The target is a transcriptional regulator of the AraC family, and the sequence here may be just one domain of it.

Target sequence: MTDIQIAEHSEQATAAVRAQVPMAELADFFSQAFSDVMAALQEQGVQPVGPPFGKYYGQPGALVDVEAGFPVPGVIAPDGNVVPGSLPAGRIVEATHTGSFDTLANTYADIENFFSENKLKPSEVMWENYLADPETEQSPEHARTQICWPVD

The site draws on helices, strands and loops, mixing aromatic and aliphatic side chains with several acidic ones. Our binder is a 69-residue helical minibinder.

Starting design: SEWLELSDESLLNLSEEERKRLMRLFGDVLIDPDSPRRVKKKAVKYMRVLMKRAGVNVHFGFPLYFALR

A model of the two together, with the target as the first chain:
Amino acid sequence: MTDIQIAEHSEQATAAVRAQVPMAELADFFSQAFSDVMAALQEQGVQPVGPPFGKYYGQPGALVDVEAGFPVPGVIAPDGNVVPGSLPAGRIVEATHTGSFDTLANTYADIENFFSENKLKPSEVMWENYLADPETEQSPEHARTQICWPVD
Amino acid sequence: SEWLELSDESLLNLSEEERKRLMRLFGDVLIDPDSPRRVKKKAVKYMRVLMKRAGVNVHFGFPLYFALR
């Protein structure tokens, strides 16, 4: 049983790269985007204030409309493809998943049932926070992903 | 399909060109509505193995979940 909760969030400033990316290229996109954002933040003397994220706009298809980056303390200056943005304020449905993709699909299904059971209208925009420990070489089976889904 | 019989060991020894070719193959499986769900699940499994090998520590889920719904 997934532990799902609603939390009230304030708006969170971000530095990120947004693109429409074929599914096959998402992994390389994320790697390049995170590298570009970190370089831009270092040049501006800015440190991230939380984990890297992937923010998704609309339904995925042949192309995925995705924004990859880091939360930051305030508005950054644009640097090439790295632009200022935000994670929206408001009521956010949160769930944290640990483990393989097989169980991640169950977590998403539980969230959709939670929306239905509580008559919540999910946003067309949502994000995942990638909770990685960079000092350990843990298997993907121990990866943690926080799913954040705004609702009305 | 012959890729359904791949081993984890064969995925560790790929050139960069072959890695990108397989990622494209798996992505095409996922976006094809006629792909059986079990084949899509196998494609996701192999994509994640290839991502780990490349040192990509990103566990994006939403697009993969949507492809499997």

All structures and binding outcomes here come from computation, not measurement. Each variant is built on and compared with the reference, the best design so far, and substitutions always refer to the binder.

## Variant 1: V58F

Q: Would swapping the reference for V58F improve predicted binding?

A: No, it's a lateral change, and the reference stays. The binder's Val58 sits in a loop, against the target's Phe30, Phe34 and Tyr130. Phenylalanine meets the same aromatic cluster, while neighbouring binder His59 trades target Ala143 for Phe101. There seems to be room for a ring, but no reward for it.

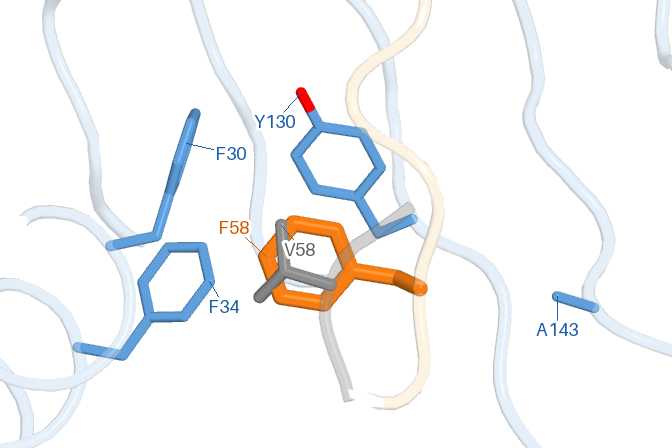
V58F, with the old side chain in gray, the new one in orange, and target Phe30, Phe34, Tyr130 and Ala143 in blue. Only one of the repeated predictions is pictured each time, with dashes for its possible hydrogen bonds; the discussion ignores those that don't recur across predictions.

## Variant 2: R19N

Q: Does R19N tend to improve or spoil modelled binding?

A: It tends to spoil it. Arg19, on the binder's second helix, forms a salt bridge with target Asp28. Asparagine is shorter and uncharged, and finds no lasting partner. Losing the charge pair is the likely cost, and Arg19 stays.

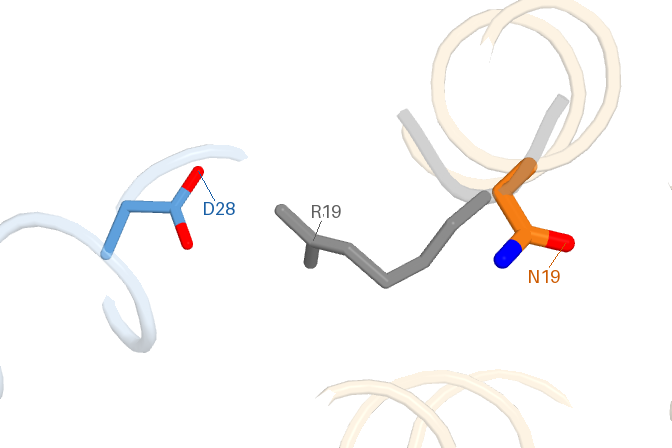
R19N beside target Asp28.

## Variant 3: V56L

Q: Judge the V56L variant: does predicted binding drop?

A: No, it climbs, and this becomes the reference. In the binder's loop, both valine and leucine at position 56 rest against target Ala27. Leucine reaches farther and may fill the space more snugly, though the unchanged partner leaves the gain unexplained.

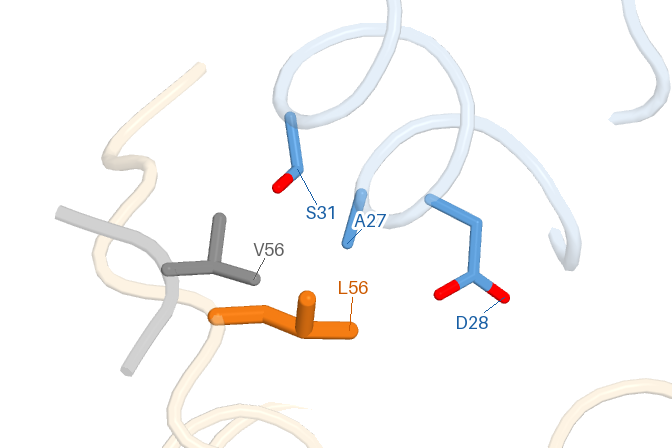
V56L with target Ala27, Asp28 and Ser31.

## Variant 4: M47W

Q: Is M47W bad news for computed binding?

A: Yes, it suffers badly. Met47, on the binder's third helix, only grazes target Met23 and Ala24. Tryptophan settles against target Met23, while the binder's own Met23 loses touch with target Ala24. The rigid indole may fit awkwardly where methionine can adapt. Met47 stays.

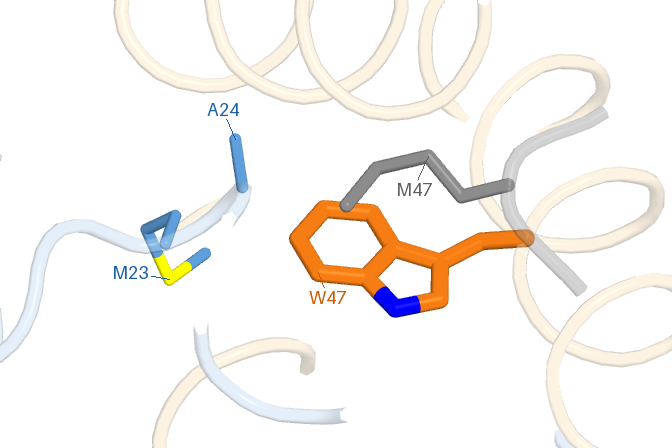
M47W next to target Met23 and Ala24.

## Variant 5: F62R

Q: Would trading the reference for F62R give a better predicted binder?

A: No, it's a setback. Phe62, on the binder's fourth helix, nestles among target Tyr56, Pro60, Tyr108, Met126 and Trp149, with a backbone hydrogen bond to Glu128. Arginine keeps these partners and adds a backbone bond to target Tyr108. Elsewhere, binder Leu56 gains packing while binder Met23 and Ile31 lose some. A charge is probably a poor substitute for a ring in this largely nonpolar pocket.

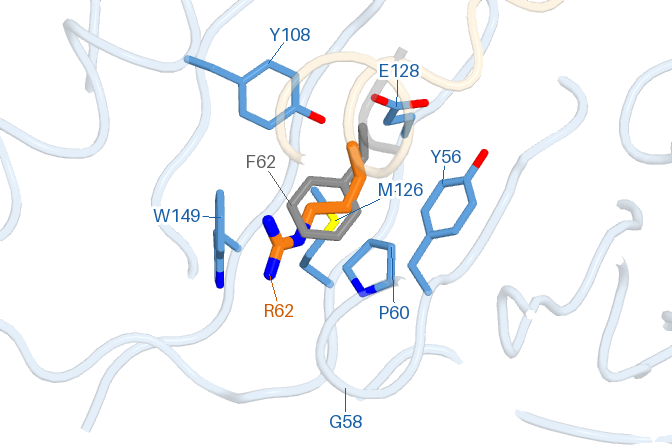
F62R among target Tyr56, Pro60, Tyr108, Met126, Glu128 and Trp149.

## Variant 6: F62S

Q: Is F62S expected to help binding or spoil it?

A: To spoil it severely, so Phe62 stays. Serine still touches target Tyr56 and Met126 and makes backbone hydrogen bonds to Tyr108 and Glu128, but the ring's packing against target Pro60, Tyr108 and Trp149 is gone. Arginine at least occupies the pocket, whereas serine probably leaves much of it empty, which would explain the larger loss.

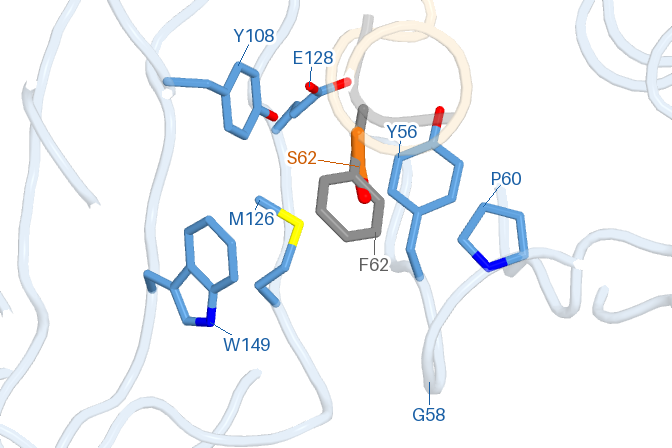
F62S with target Tyr56, Pro60, Tyr108, Met126, Glu128 and Trp149.

## Variant 7: H59D

Q: Consider H59D: does modelled binding fall?

A: No, it rises, and H59D joins V56L in the reference. The binder's loop residue His59 lies against target Ala143. Aspartate keeps that contact and adds a backbone hydrogen bond to target Thr145, while binder Phe60 picks up target Tyr130. The smaller side chain may let the loop sit closer to the target's strands.

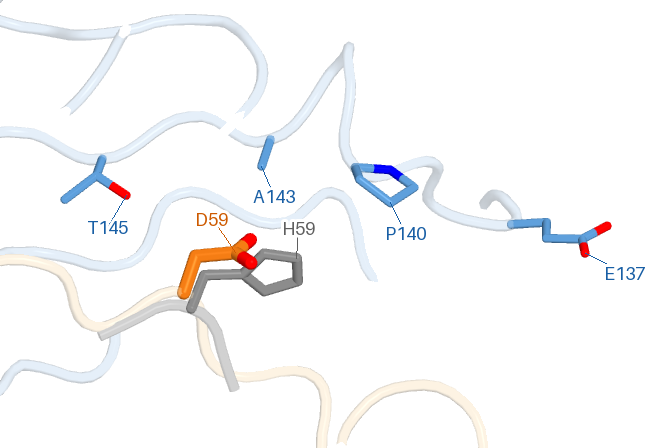
H59D near target Glu137, Pro140, Ala143 and Thr145.

## Variant 8: R48Q

Q: Plainly put, is R48Q bad news for predicted binding?

A: No, it's neutral news, and the reference is unchanged. Arg48, on the binder's third helix, leans on target Phe101, whereas glutamine only brushes it. Neither the positive charge nor that close packing appears essential in this design.

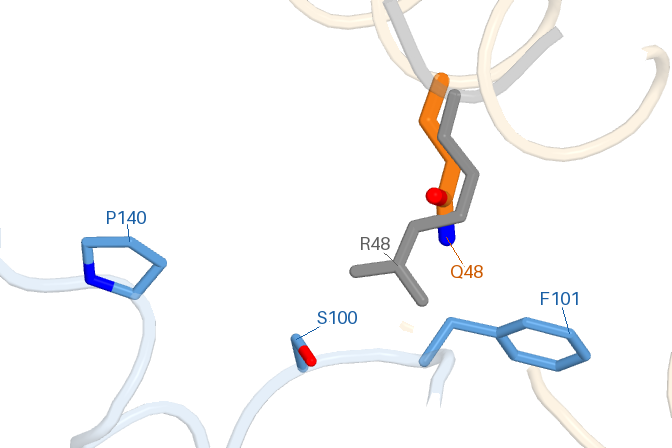
R48Q with target Ser100, Phe101 and Pro140.

## Variant 9: Y65L

Q: Would switching to Y65L improve computed binding?

A: No, it's a sideways move, so Tyr65 stays. From the binder's fourth helix, tyrosine contacts target Ala105, Tyr108, Ala109 and Glu112, hydrogen bonding to the last. Leucine has no hydroxyl and instead covers target Phe101, Leu104, Ala105 and Tyr108. Binder Asp59 also loses its backbone bond to target Thr145. New nonpolar packing may offset the lost polar contacts.

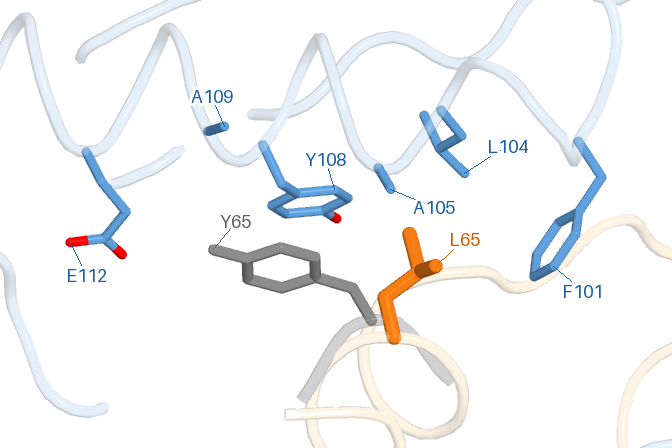
Y65L alongside target Phe101, Leu104, Ala105, Tyr108, Ala109 and Glu112.

## Variant 10: P63V

Q: Does P63V tend to improve or spoil predicted binding?

A: It tends to improve it, and the reference becomes V56L/H59D/P63V. Pro63, early in the binder's fourth helix, touches target Met23, Leu26, Tyr56, Pro60 and Val64. Valine lets go of target Leu26 and Val64, while binder Leu30 and Ile31 now reach target Met23. The binder's loop also loses contacts, including Asp59's backbone bond. Removing proline's backbone constraint may allow better overall seating, but the contacts alone don't establish why it helps.

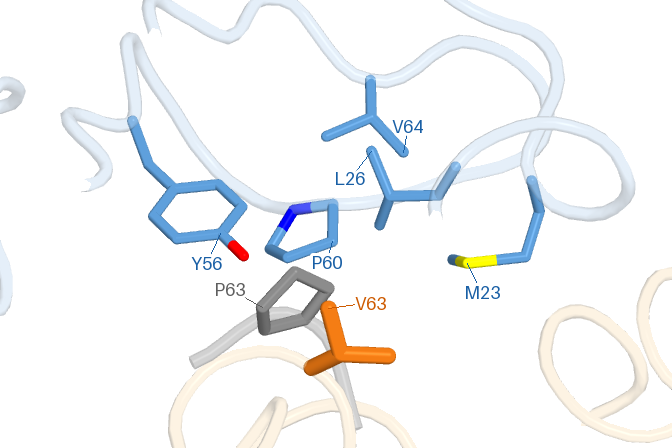
P63V among target Met23, Leu26, Tyr56, Pro60 and Val64.

## Variant 11: G61R

Q: Judge G61R: does computed binding drop?

A: Yes, sharply. The binder's Gly61, at the start of its fourth helix, makes only glancing contact with target Leu104, Tyr108 and Glu128. Arginine presses against target His97, Leu104 and Thr145, and hydrogen bonds to His97, Thr145 and the Ala143 backbone. Its own backbone bonds to target Glu128. Despite these additions, making room for it may disturb the wider fit, and binder Ile31 does lose contact with the target's Gly61.

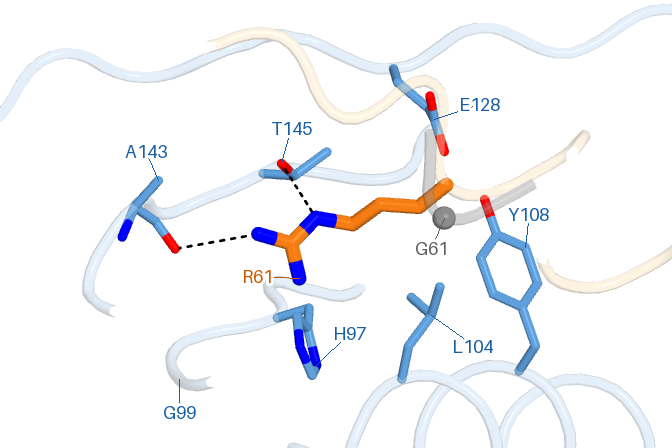
G61R with target His97, Leu104, Tyr108, Glu128, Ala143 and Thr145.

## Variant 12: G61M

Q: Is G61M bad news for modelled binding?

A: Yes, it suffers greatly, and the binder keeps Gly61. Where glycine hardly touches the target, methionine meets target His97, Leu104, Tyr108 and Thr145, with a backbone bond to Glu128. Binder Ile31 again parts from target Gly61. Since charged and neutral side chains both fare poorly, the likely issue is bulk, or a backbone shape that favors glycine.

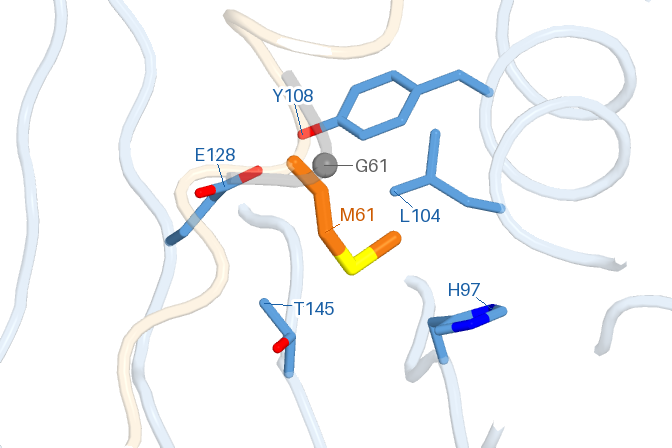
G61M with target His97, Leu104, Tyr108, Glu128 and Thr145.

## Variant 13: M47F

Q: Would replacing the reference with M47F improve predicted binding?

A: No, it comes out about even and isn't kept. In the current reference, binder Met47 lies against target Leu26, while phenylalanine meets target Ala27. Other contacts shift in both directions. Unlike tryptophan in an earlier reference, this smaller ring seems to be accommodated.

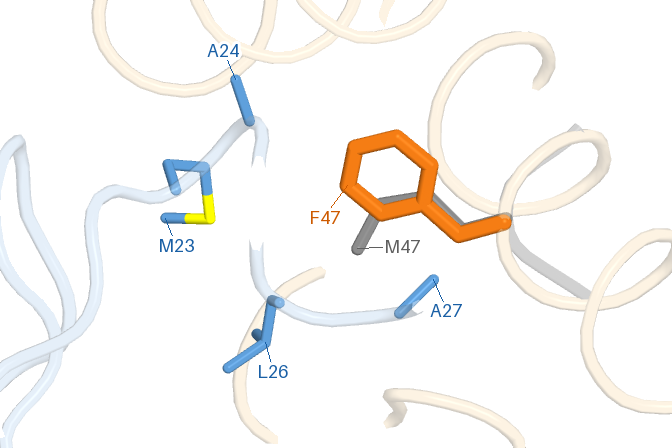
M47F near target Met23, Ala24, Leu26 and Ala27.

## Variant 14: V58I

Q: Is V58I predicted to improve binding or spoil it?

A: To spoil it, by a wide margin. Like valine, isoleucine in the binder's loop touches target Phe30, Phe34 and Tyr130. Farther away, binder Ile31 loses target Met23 and Gly61, while binder Val63 and Tyr65 gain packing. Size alone is an unlikely cause, given that phenylalanine is tolerated in the starting design. The contacts offer no clear explanation, and Val58 stays.

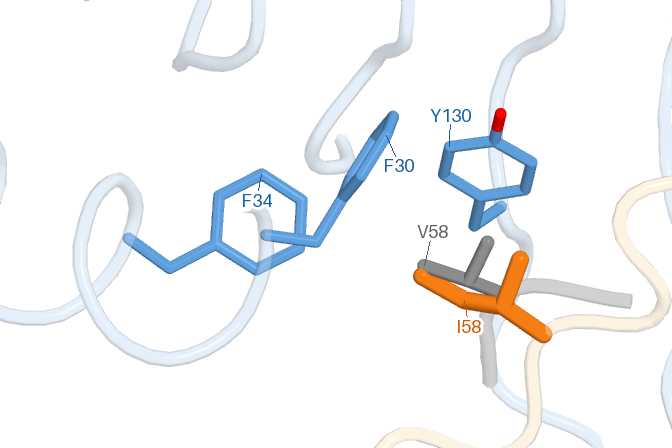
V58I against target Phe30, Phe34 and Tyr130.

## Variant 15: M47Y

Q: Consider M47Y: does modelled binding drop?

A: Yes, steeply, so Met47 stays. Tyrosine exchanges methionine's packing against target Leu26 for a hydrogen bond to the backbone of target Met23. It differs from the tolerated phenylalanine only by a hydroxyl, which suggests that fitting in this polar tip costs more than the bond repays.

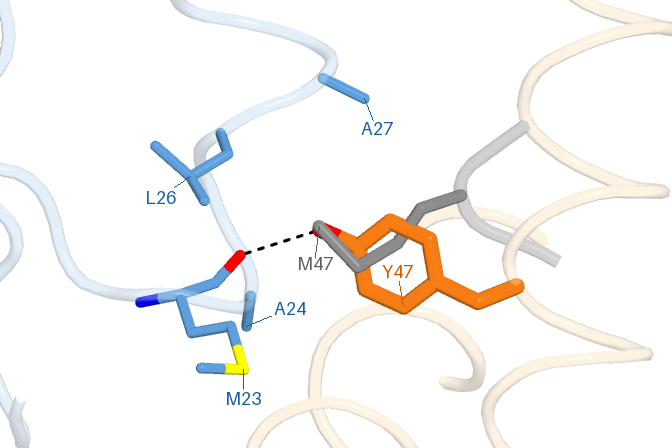
M47Y near target Met23, Ala24, Leu26 and Ala27.

## Variant 16: R48V

Q: Frankly, is R48V bad news for predicted binding?

A: Yes, it takes a heavy loss, and the binder keeps Arg48. Valine touches target Phe101 as arginine does, but binder Ile31 loses target Met23 and Gly61. Glutamine's neutral result in an earlier reference argues against lost charge as the cause. Short, beta-branched valine may suit this helix less well than either longer, flexible side chain.

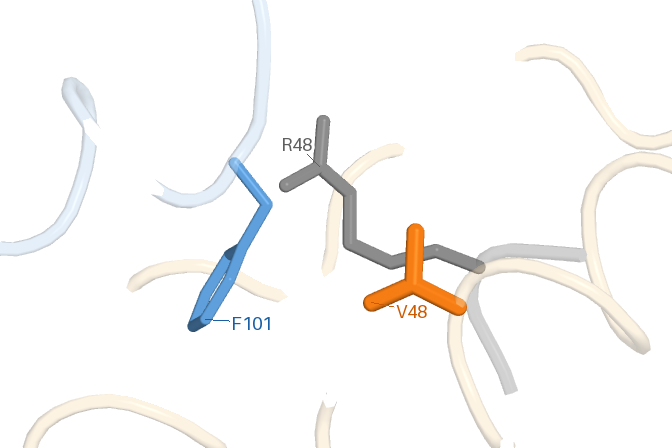
R48V beside target Phe101, with the old binder laid onto the new pose.

## What this target wants

The best design overall is V56L/H59D/P63V. It is predicted to bind far better than the starting design, and its interface is modelled with confidence.

Final design: SEWLELSDESLLNLSEEERKRLMRLFGDVLIDPDSPRRVKKKAVKYMRVLMKRAGLNVDFGFVLYFALR

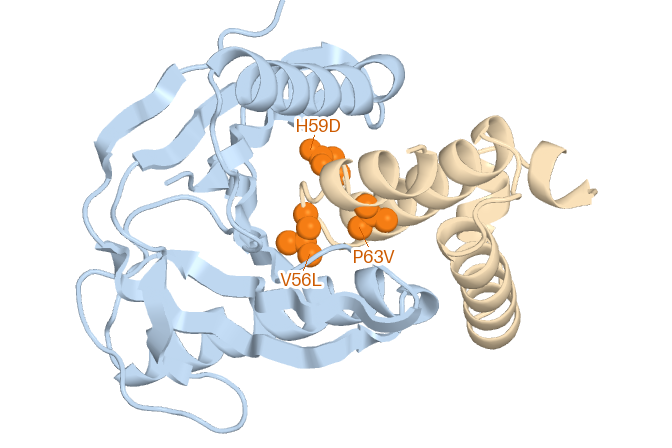
The final complex, with the target in pale blue, the binder in pale orange, and the side chains of V56L/H59D/P63V as orange spheres.

The predictions favor a mostly nonpolar interface centred on the binder's loop and fourth helix. Binder Phe62 supplies a ring for the pocket lined by target Tyr56, Pro60, Tyr108, Met126 and Trp149. Binder Leu56, Val58 and Phe60 cover the target patch around Phe30 and Phe34. Among the binder residues tried, the preferences are leucine at 56, aspartate at 59 near target Thr145, glycine at 61 and valine at 63. On the second helix, they favor keeping Arg19 opposite target Asp28.

There is some latitude: phenylalanine at binder position 47 or 58, glutamine at 48 and leucine at 65 each leave predicted binding about level in the design where they are tried.

The predictions argue against arginine or serine at binder position 62, long side chains at 61, tryptophan or tyrosine at 47, isoleucine at 58, valine at 48 and asparagine at 19. Extra contacts alone are a poor guide, since several variants gain them and still fall behind. What the models appear to favor is a side chain that suits its spot and lets the rest of the binder sit well.